# Editing a minibinder against a Micrarchaeota HEPN domain-containing protein

Target, a HEPN domain-containing protein from unclassified Candidatus Micrarchaeota: MRPESLNWLKQAKEDLKTAKINFGQGRWYVVAFFCQQSAEKALKAMIIEEKRVYPDGHGIIEFGRAAKAPKQVLTALVDLNADYAVARYPDAANGVPADAYDETIAKRKLDNLETVWKWVKKWTTRQGKSREN

Starting minibinder, 71 residues: SEEEEMEKLLDLLEKIFAYAFYLADRFPGDKEVRELVYKLVNMVNNFEKYDYKDFAKIYEKFKDLKERLEQ

Backbone model:
Amino acid sequence: MRPESLNWLKQAKEDLKTAKINFGQGRWYVVAFFCQQSAEKALKAMIIEEKRVYPDGHGIIEFGRAAKAPKQVLTALVDLNADYAVARYPDAANGVPADAYDETIAKRKLDNLETVWKWVKKWTTRQGKSREN
Amino acid sequence: SEEEEMEKLLDLLEKIFAYAFYLADRFPGDKEVRELVYKLVNMVNNFEKYDYKDFAKIYEKFKDLKERLEQ
């Protein structure tokens, strides 16, 4: 795996850890944000490795399609995609971002992120086999 | 088919988010953009309370908002 792709994947793993830690601490909106960040970085790593292009933006549904994610993973990415917007608009008329999240929502974000990571881990294994050839 | 219906919903949501992120980046201070983006976030976080027609309606709102802001 190229160094740049590996660095993105390493940071994606750190964001997964941060999401899990914050779930244990009851920081629900932080969980959602880092779940989205973890998925985004993992997808960027895959796209850089396979297509040799640096993807722009934050649209993880589009990234998932580009990485050929199966339907179950795309559904998980739809749920996570919304969470990117939360950190950008703390003064929205509908309240602060933290008020939009509770334990039930945060648990779903983690479950969806684990669905994404099961697929990413399978992809990582295939990359190791291809390089040994 | 159920797979075909899911694909239509995924396509719609991808379009909605493309408008939302574009407008948020292009017009970050616009209150109407902020409110519509937060409505979208709430709809996704409470996905079971909404159907395809609800997402189609917010899609049209995003399209209309983009047209108005870029005139």

Two binder helices meet a mostly helical site. Helix 1 runs from the target's Arg65 past Val78 and Asn81 to Arg88, while helix 2 spans Tyr89, Ala82 and Lys109. Throughout, residues numbered below 50 are the binder's, and higher numbers are the target's. All structures and binding effects here are computed, not measured.

## 1. L13Y+V44D

How does L13Y+V44D affect predicted affinity?

Result: It decreases. Originally, Leu13 in helix 1 rests on Val78, and Val44 in helix 2 on Asp79 and Ala82. The mutant cannot be placed reliably, so its contacts are unknown. Putting an acid beside Asp79 may be unfavorable, as may tyrosine's bulk.

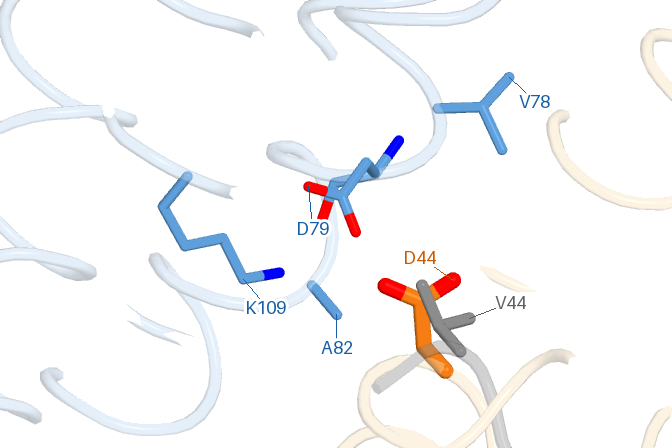
V44D near Val78, Asp79, Ala82 and Lys109, with the old side chain gray, the new one orange and target residues blue. Throughout, dashed lines are the polar contacts of just the one model drawn; the description keeps to bonds found in a majority of the models.

## 2. F21M+E35D+Y38E

Does F21M+E35D+Y38E raise predicted binding?

Result: No, it lowers it. Replacing the ring at position 21 gains His58 but gives up Asn81 and Ala85. Glu38 only grazes Ala92, where tyrosine packed, and position 35 has little contact either way. Thinner packing may explain the decline.

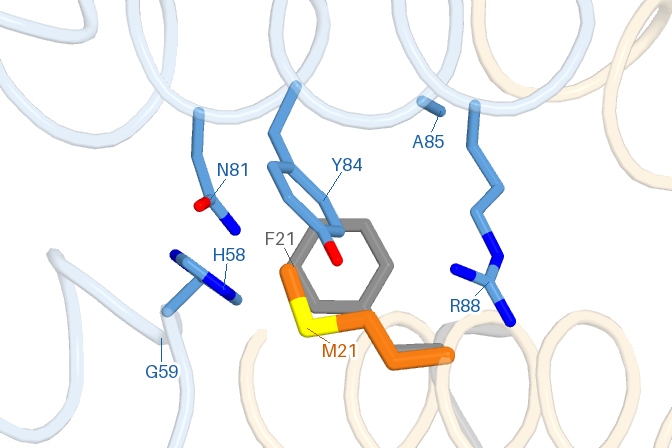
F21M near His58, Gly59, Asn81, Tyr84 and Ala85.

## 3. F17L+K39M

Does F17L+K39M help or hurt modelled binding?

Result: Neither. Leucine lies against Asn81 and Ala82 as phenylalanine did, suggesting that this helix 1 position needs no ring. Neither side chain at position 39 holds a lasting target contact.

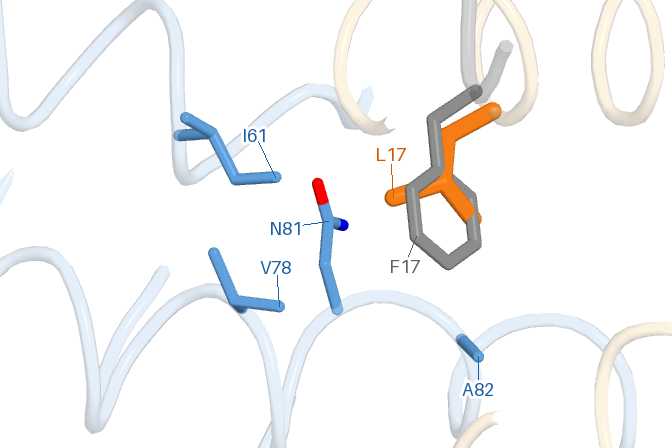
F17L near Ile61, Val78, Asn81 and Ala82.

## 4. M6F+N42R

Which is predicted to bind more tightly, M6F+N42R or the running best?

Result: The mutant, by a wide margin, and it becomes the running best. Met6 only brushed Thr75, whereas Phe6 packs against Lys71, whose long carbon chain can support a ring. In helix 2, Arg42 reaches Ala100, where asparagine had no stable partner. Leu10 also trades Val78 for Ile61 and Arg65. Both edits plausibly extend the interface, though their shares are unknown.

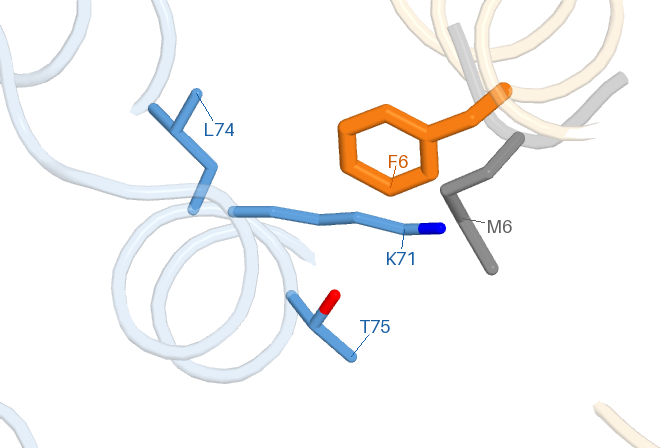
M6F near Lys71, Leu74 and Thr75.

## 5. A24S+R34M

Is A24S+R34M expected to engage the target more strongly?

Result: No, about as strongly. Ser24 packs against Arg88 and hydrogen-bonds to Tyr89, both of which alanine only skimmed. Met34 keeps arginine's contact with Tyr89 and adds Asn94. The extra contacts bring no evident benefit.

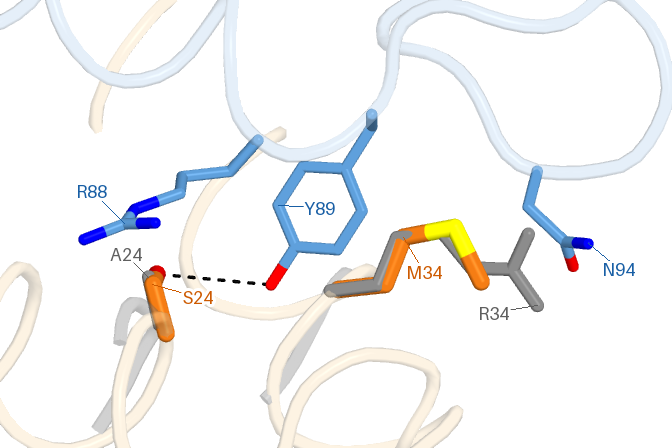
R34M+A24S near Arg88, Tyr89 and Asn94.

## 6. E7Q+L10G

Does E7Q+L10G make this a weaker binder in the model?

Result: Yes, much weaker. Neutral Gln7 loses the salt bridge to Arg65, and Gly10 has no side chain to replace leucine against Ile61 and Arg65. Glu14 also ends up near the like-charged Glu62. Glycine may additionally loosen helix 1.

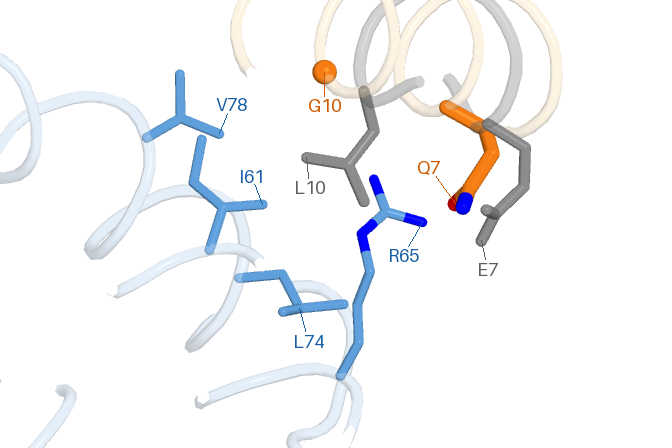
L10G+E7Q near Ile61, Arg65, Leu74 and Val78.

## 7. F21S+N45L

What does F21S+N45L do to computed affinity?

Result: Affinity decreases. Ser21 hydrogen-bonds to Arg88 but abandons the ring's packing on His58, Asn81 and Tyr84. Leu45 meets Tyr101 and keeps the backbone bond to Arg108, but loses Ile105 and asparagine's hydrogen bonds to Lys109 and the Ala100 backbone. Either edit could be responsible.

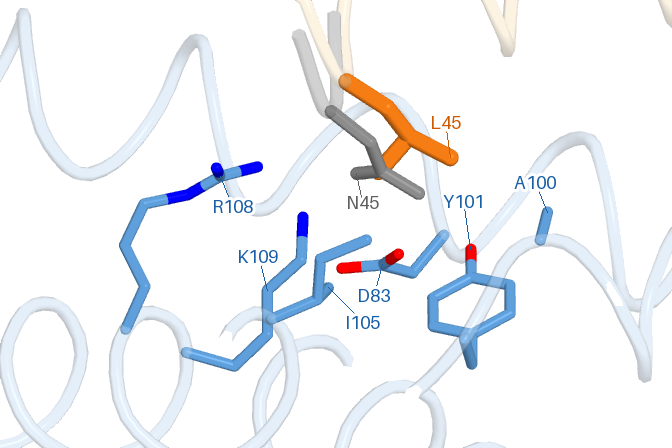
N45L near Ala100, Tyr101, Ile105, Arg108 and Lys109.

## 8. D25W+R34H

Does D25W+R34H raise modelled binding?

Result: No, binding is flat. Trp25 gives up aspartate's salt bridge to Arg88, and His34 only brushes Tyr89, where arginine packed. Neither interaction appears essential.

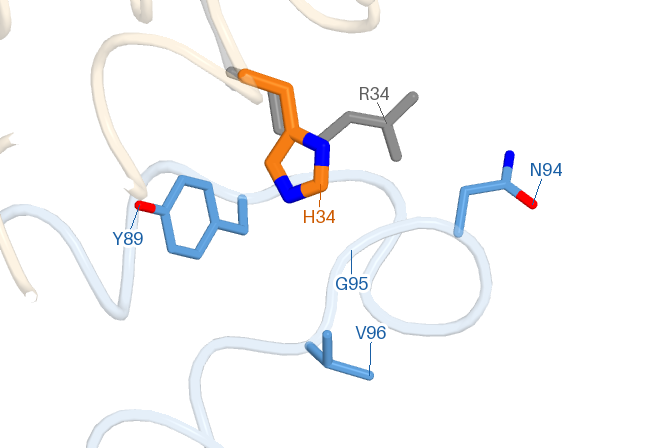
R34H near Tyr89, Asn94, Gly95 and Val96.

## 9. R34I+F47K

Does R34I+F47K hurt or help predicted binding?

Result: Neither. Ile34 rests on Tyr89 as arginine did, so charge seems unnecessary there. In the loop after helix 2, Lys47 loses phenylalanine's contact with Val78 at no apparent cost.

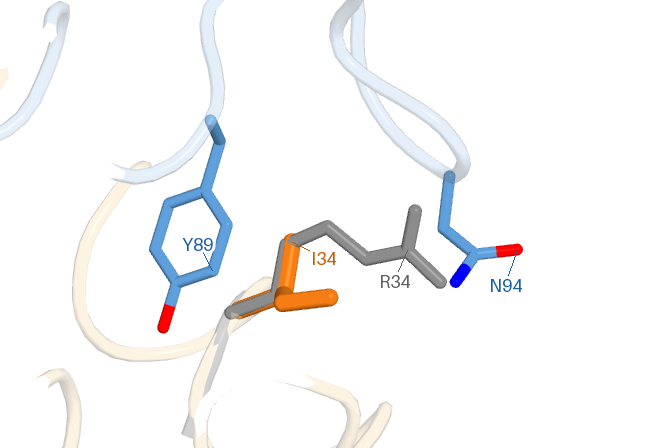
R34I near Tyr89 and Asn94.

## 10. F21Y+Y38H

Which binds more tightly in the model, F21Y+Y38H or the running best?

Result: The running best. Tyr21 stays on His58 and Tyr84, but hydrogen-bonds to Asn81 instead of packing against it. His38 exchanges tyrosine's packing on Tyr89 and Gly95 through Pro97, plus a bond to Gly95, for a hydrogen bond to the Val96 backbone. The new polar contacts may not repay what is lost.

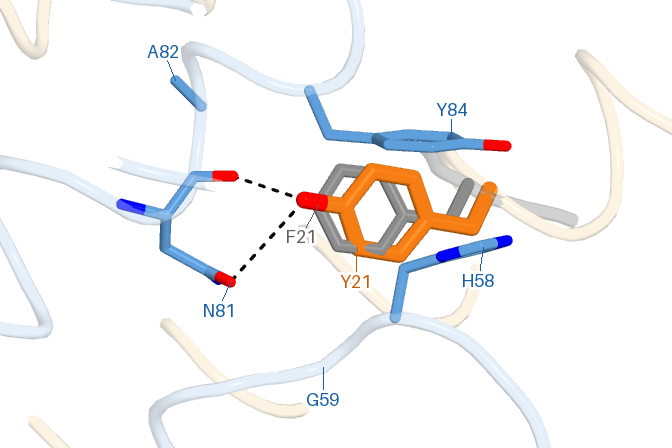
F21Y near His58, Asn81, Ala82 and Tyr84.

## 11. D25Q+V37K

Is D25Q+V37K predicted to engage the target more strongly?

Result: No, less strongly. Gln25 swaps the Arg88 salt bridge for contact with Tyr89. Lys37 forms a bridge to Asp91, but valine's packing on Tyr89 disappears, as does that of Arg34. Since mutant 8 tolerated losing the Arg88 bridge, lysine is the likelier cause.

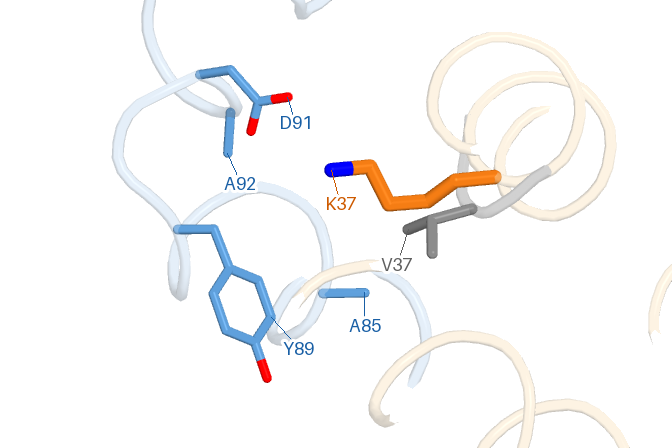
V37K near Ala85, Tyr89, Asp91 and Ala92.

## 12. P28H+Y38L

Does P28H+Y38L weaken predicted binding?

Result: No, it strengthens it, and both edits are kept. In the loop between the helices, His28 packs against Tyr89, which proline hardly reached. Leu38 sheds tyrosine's contacts, while Arg42 gains a salt bridge to Asp99. These gains may outweigh the loss, and a ring at position 38 appears dispensable.

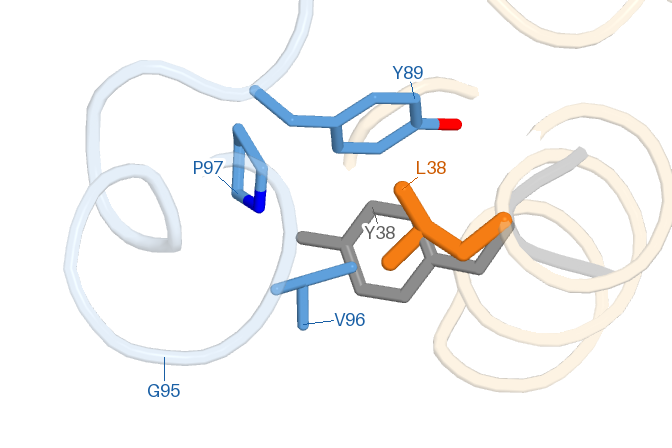
Y38L near Tyr89, Gly95, Val96 and Pro97.

## 13. D25E+V37I+L38K

How does D25E+V37I+L38K change modelled affinity?

Result: Affinity decreases. Glu25 loses the Arg88 bridge, and the bulkier Ile37 leaves Tyr89 and only grazes Ala85. Lys38 gains contact with Val96, but Arg42 loses its bridge to Asp99. Disturbance along helix 2 is a plausible cause.

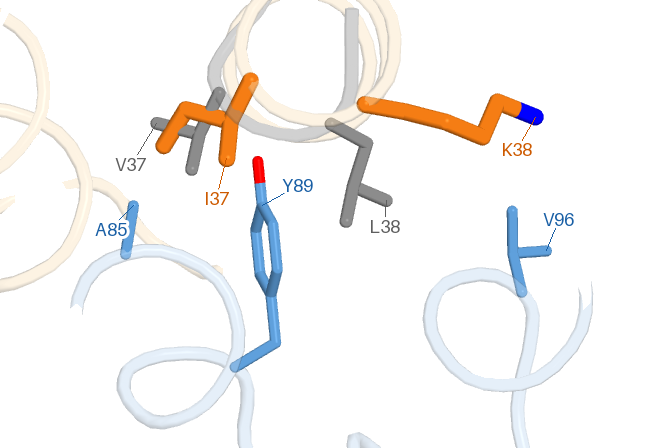
V37I+L38K near Ala85, Tyr89 and Val96.

## 14. L10D+E14M

Does L10D+E14M raise computed binding?

Result: No, it lowers it sharply. Asp10 replaces leucine's packing on Arg65 with a salt bridge. Met14 keeps glutamate's packing but cannot pair with that arginine's charge, and Glu7 loses its bridge too. The placement of acids around Arg65 therefore seems to matter.

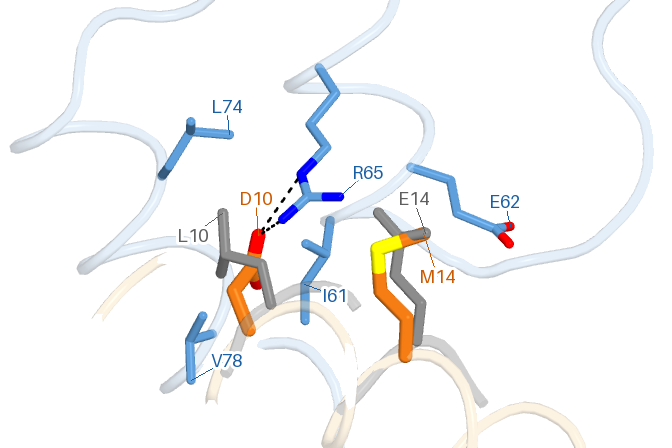
E14M+L10D near Ile61, Glu62 and Arg65.

## 15. E7D+F17T+D25E

Does E7D+F17T+D25E help or hurt predicted binding?

Result: It helps, and all three edits carry forward. Asp7 preserves the Arg65 bridge, while Glu25 loses the one to Arg88. Thr17 keeps Asn81 and Ala82 and adds a hydrogen bond to Asn81. It releases Ile61, which Leu13 picks up, and Phe21 gains Ala82 and Ala85. The smaller threonine may let helix 1 settle better, but no mutant tests it alone.

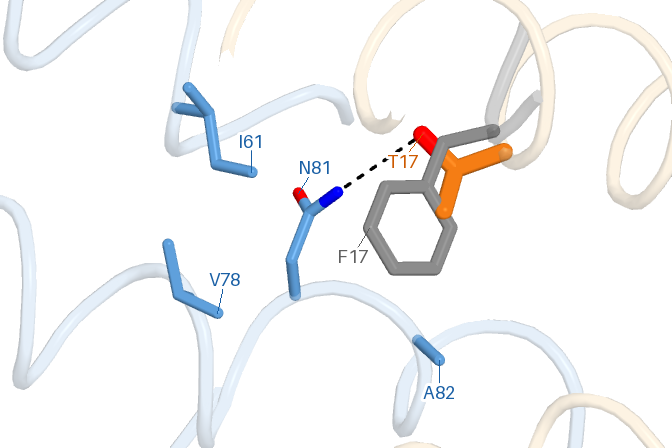
F17T near Ile61, Val78, Asn81 and Ala82.

## 16. D11W+E14W

Which is expected to bind more tightly, D11W+E14W or the running best?

Result: The running best, by far. Both acids formed salt bridges with Arg65. Trp11 finds no lasting partner, and Trp14 packs against and hydrogen-bonds to Glu62 but leaves Ile61 and Arg65. Large rings seem to be poor substitutes for charge here.

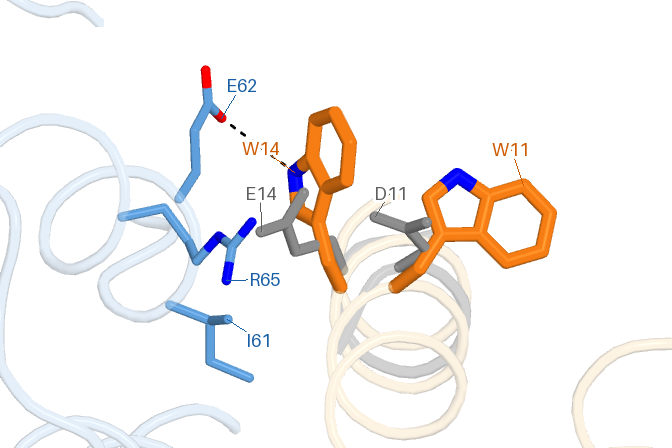
E14W+D11W near Ile61, Glu62 and Arg65.

## The best design and what this target wants

Mutant 15 is the best overall, predicted to bind far better than the start. It carries M6F+E7D+F17T+D25E+P28H+Y38L+N42R.

Its sequence: SEEEEFDKLLDLLEKITAYAFYLAERFHGDKEVRELVLKLVRMVNNFEKYDYKDFAKIYEKFKDLKERLEQ

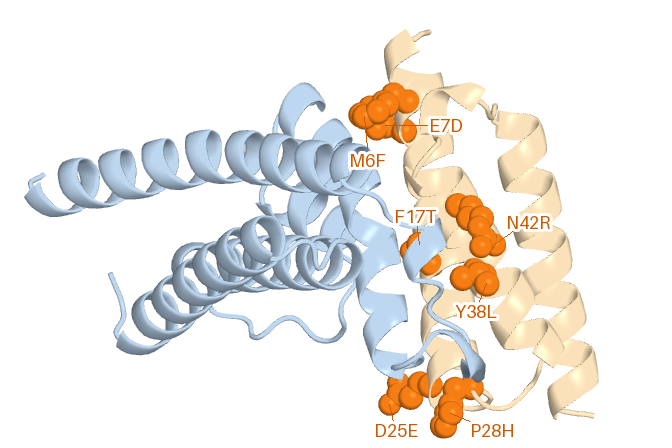
The final complex, with the target pale blue, the binder pale orange and changed side chains as orange spheres.

Because edits came in groups, advice on single positions is inference. In helix 1, the predictions favor acids at 7, 11 and 14 around the target's Arg65, with leucine at 10 against Ile61 and Arg65. Every large predicted loss disturbed this cluster. They also favor phenylalanine at 6 against Lys71, leucine at 13 on Val78 and threonine at 17 beside Asn81. Phenylalanine suits 21, since mutants with methionine, serine or tyrosine there all fared worse.

Further along, the predictions favor histidine at 28 and valine at 37 against the target's Tyr89, arginine at 42 by Asp99 and Ala100, and asparagine at 45 bonding to Ala100 and Lys109. Leucine serves at 38, where it touches Pro97 in the final model. Positions 24, 25, 34, 39 and 47 appear more forgiving.

The predictions argue against removing the acids around Arg65, putting glycine or aspartate at 10, enlarging Val37, or combining tyrosine at 13 with an acid at 44, which faces the target's Asp79.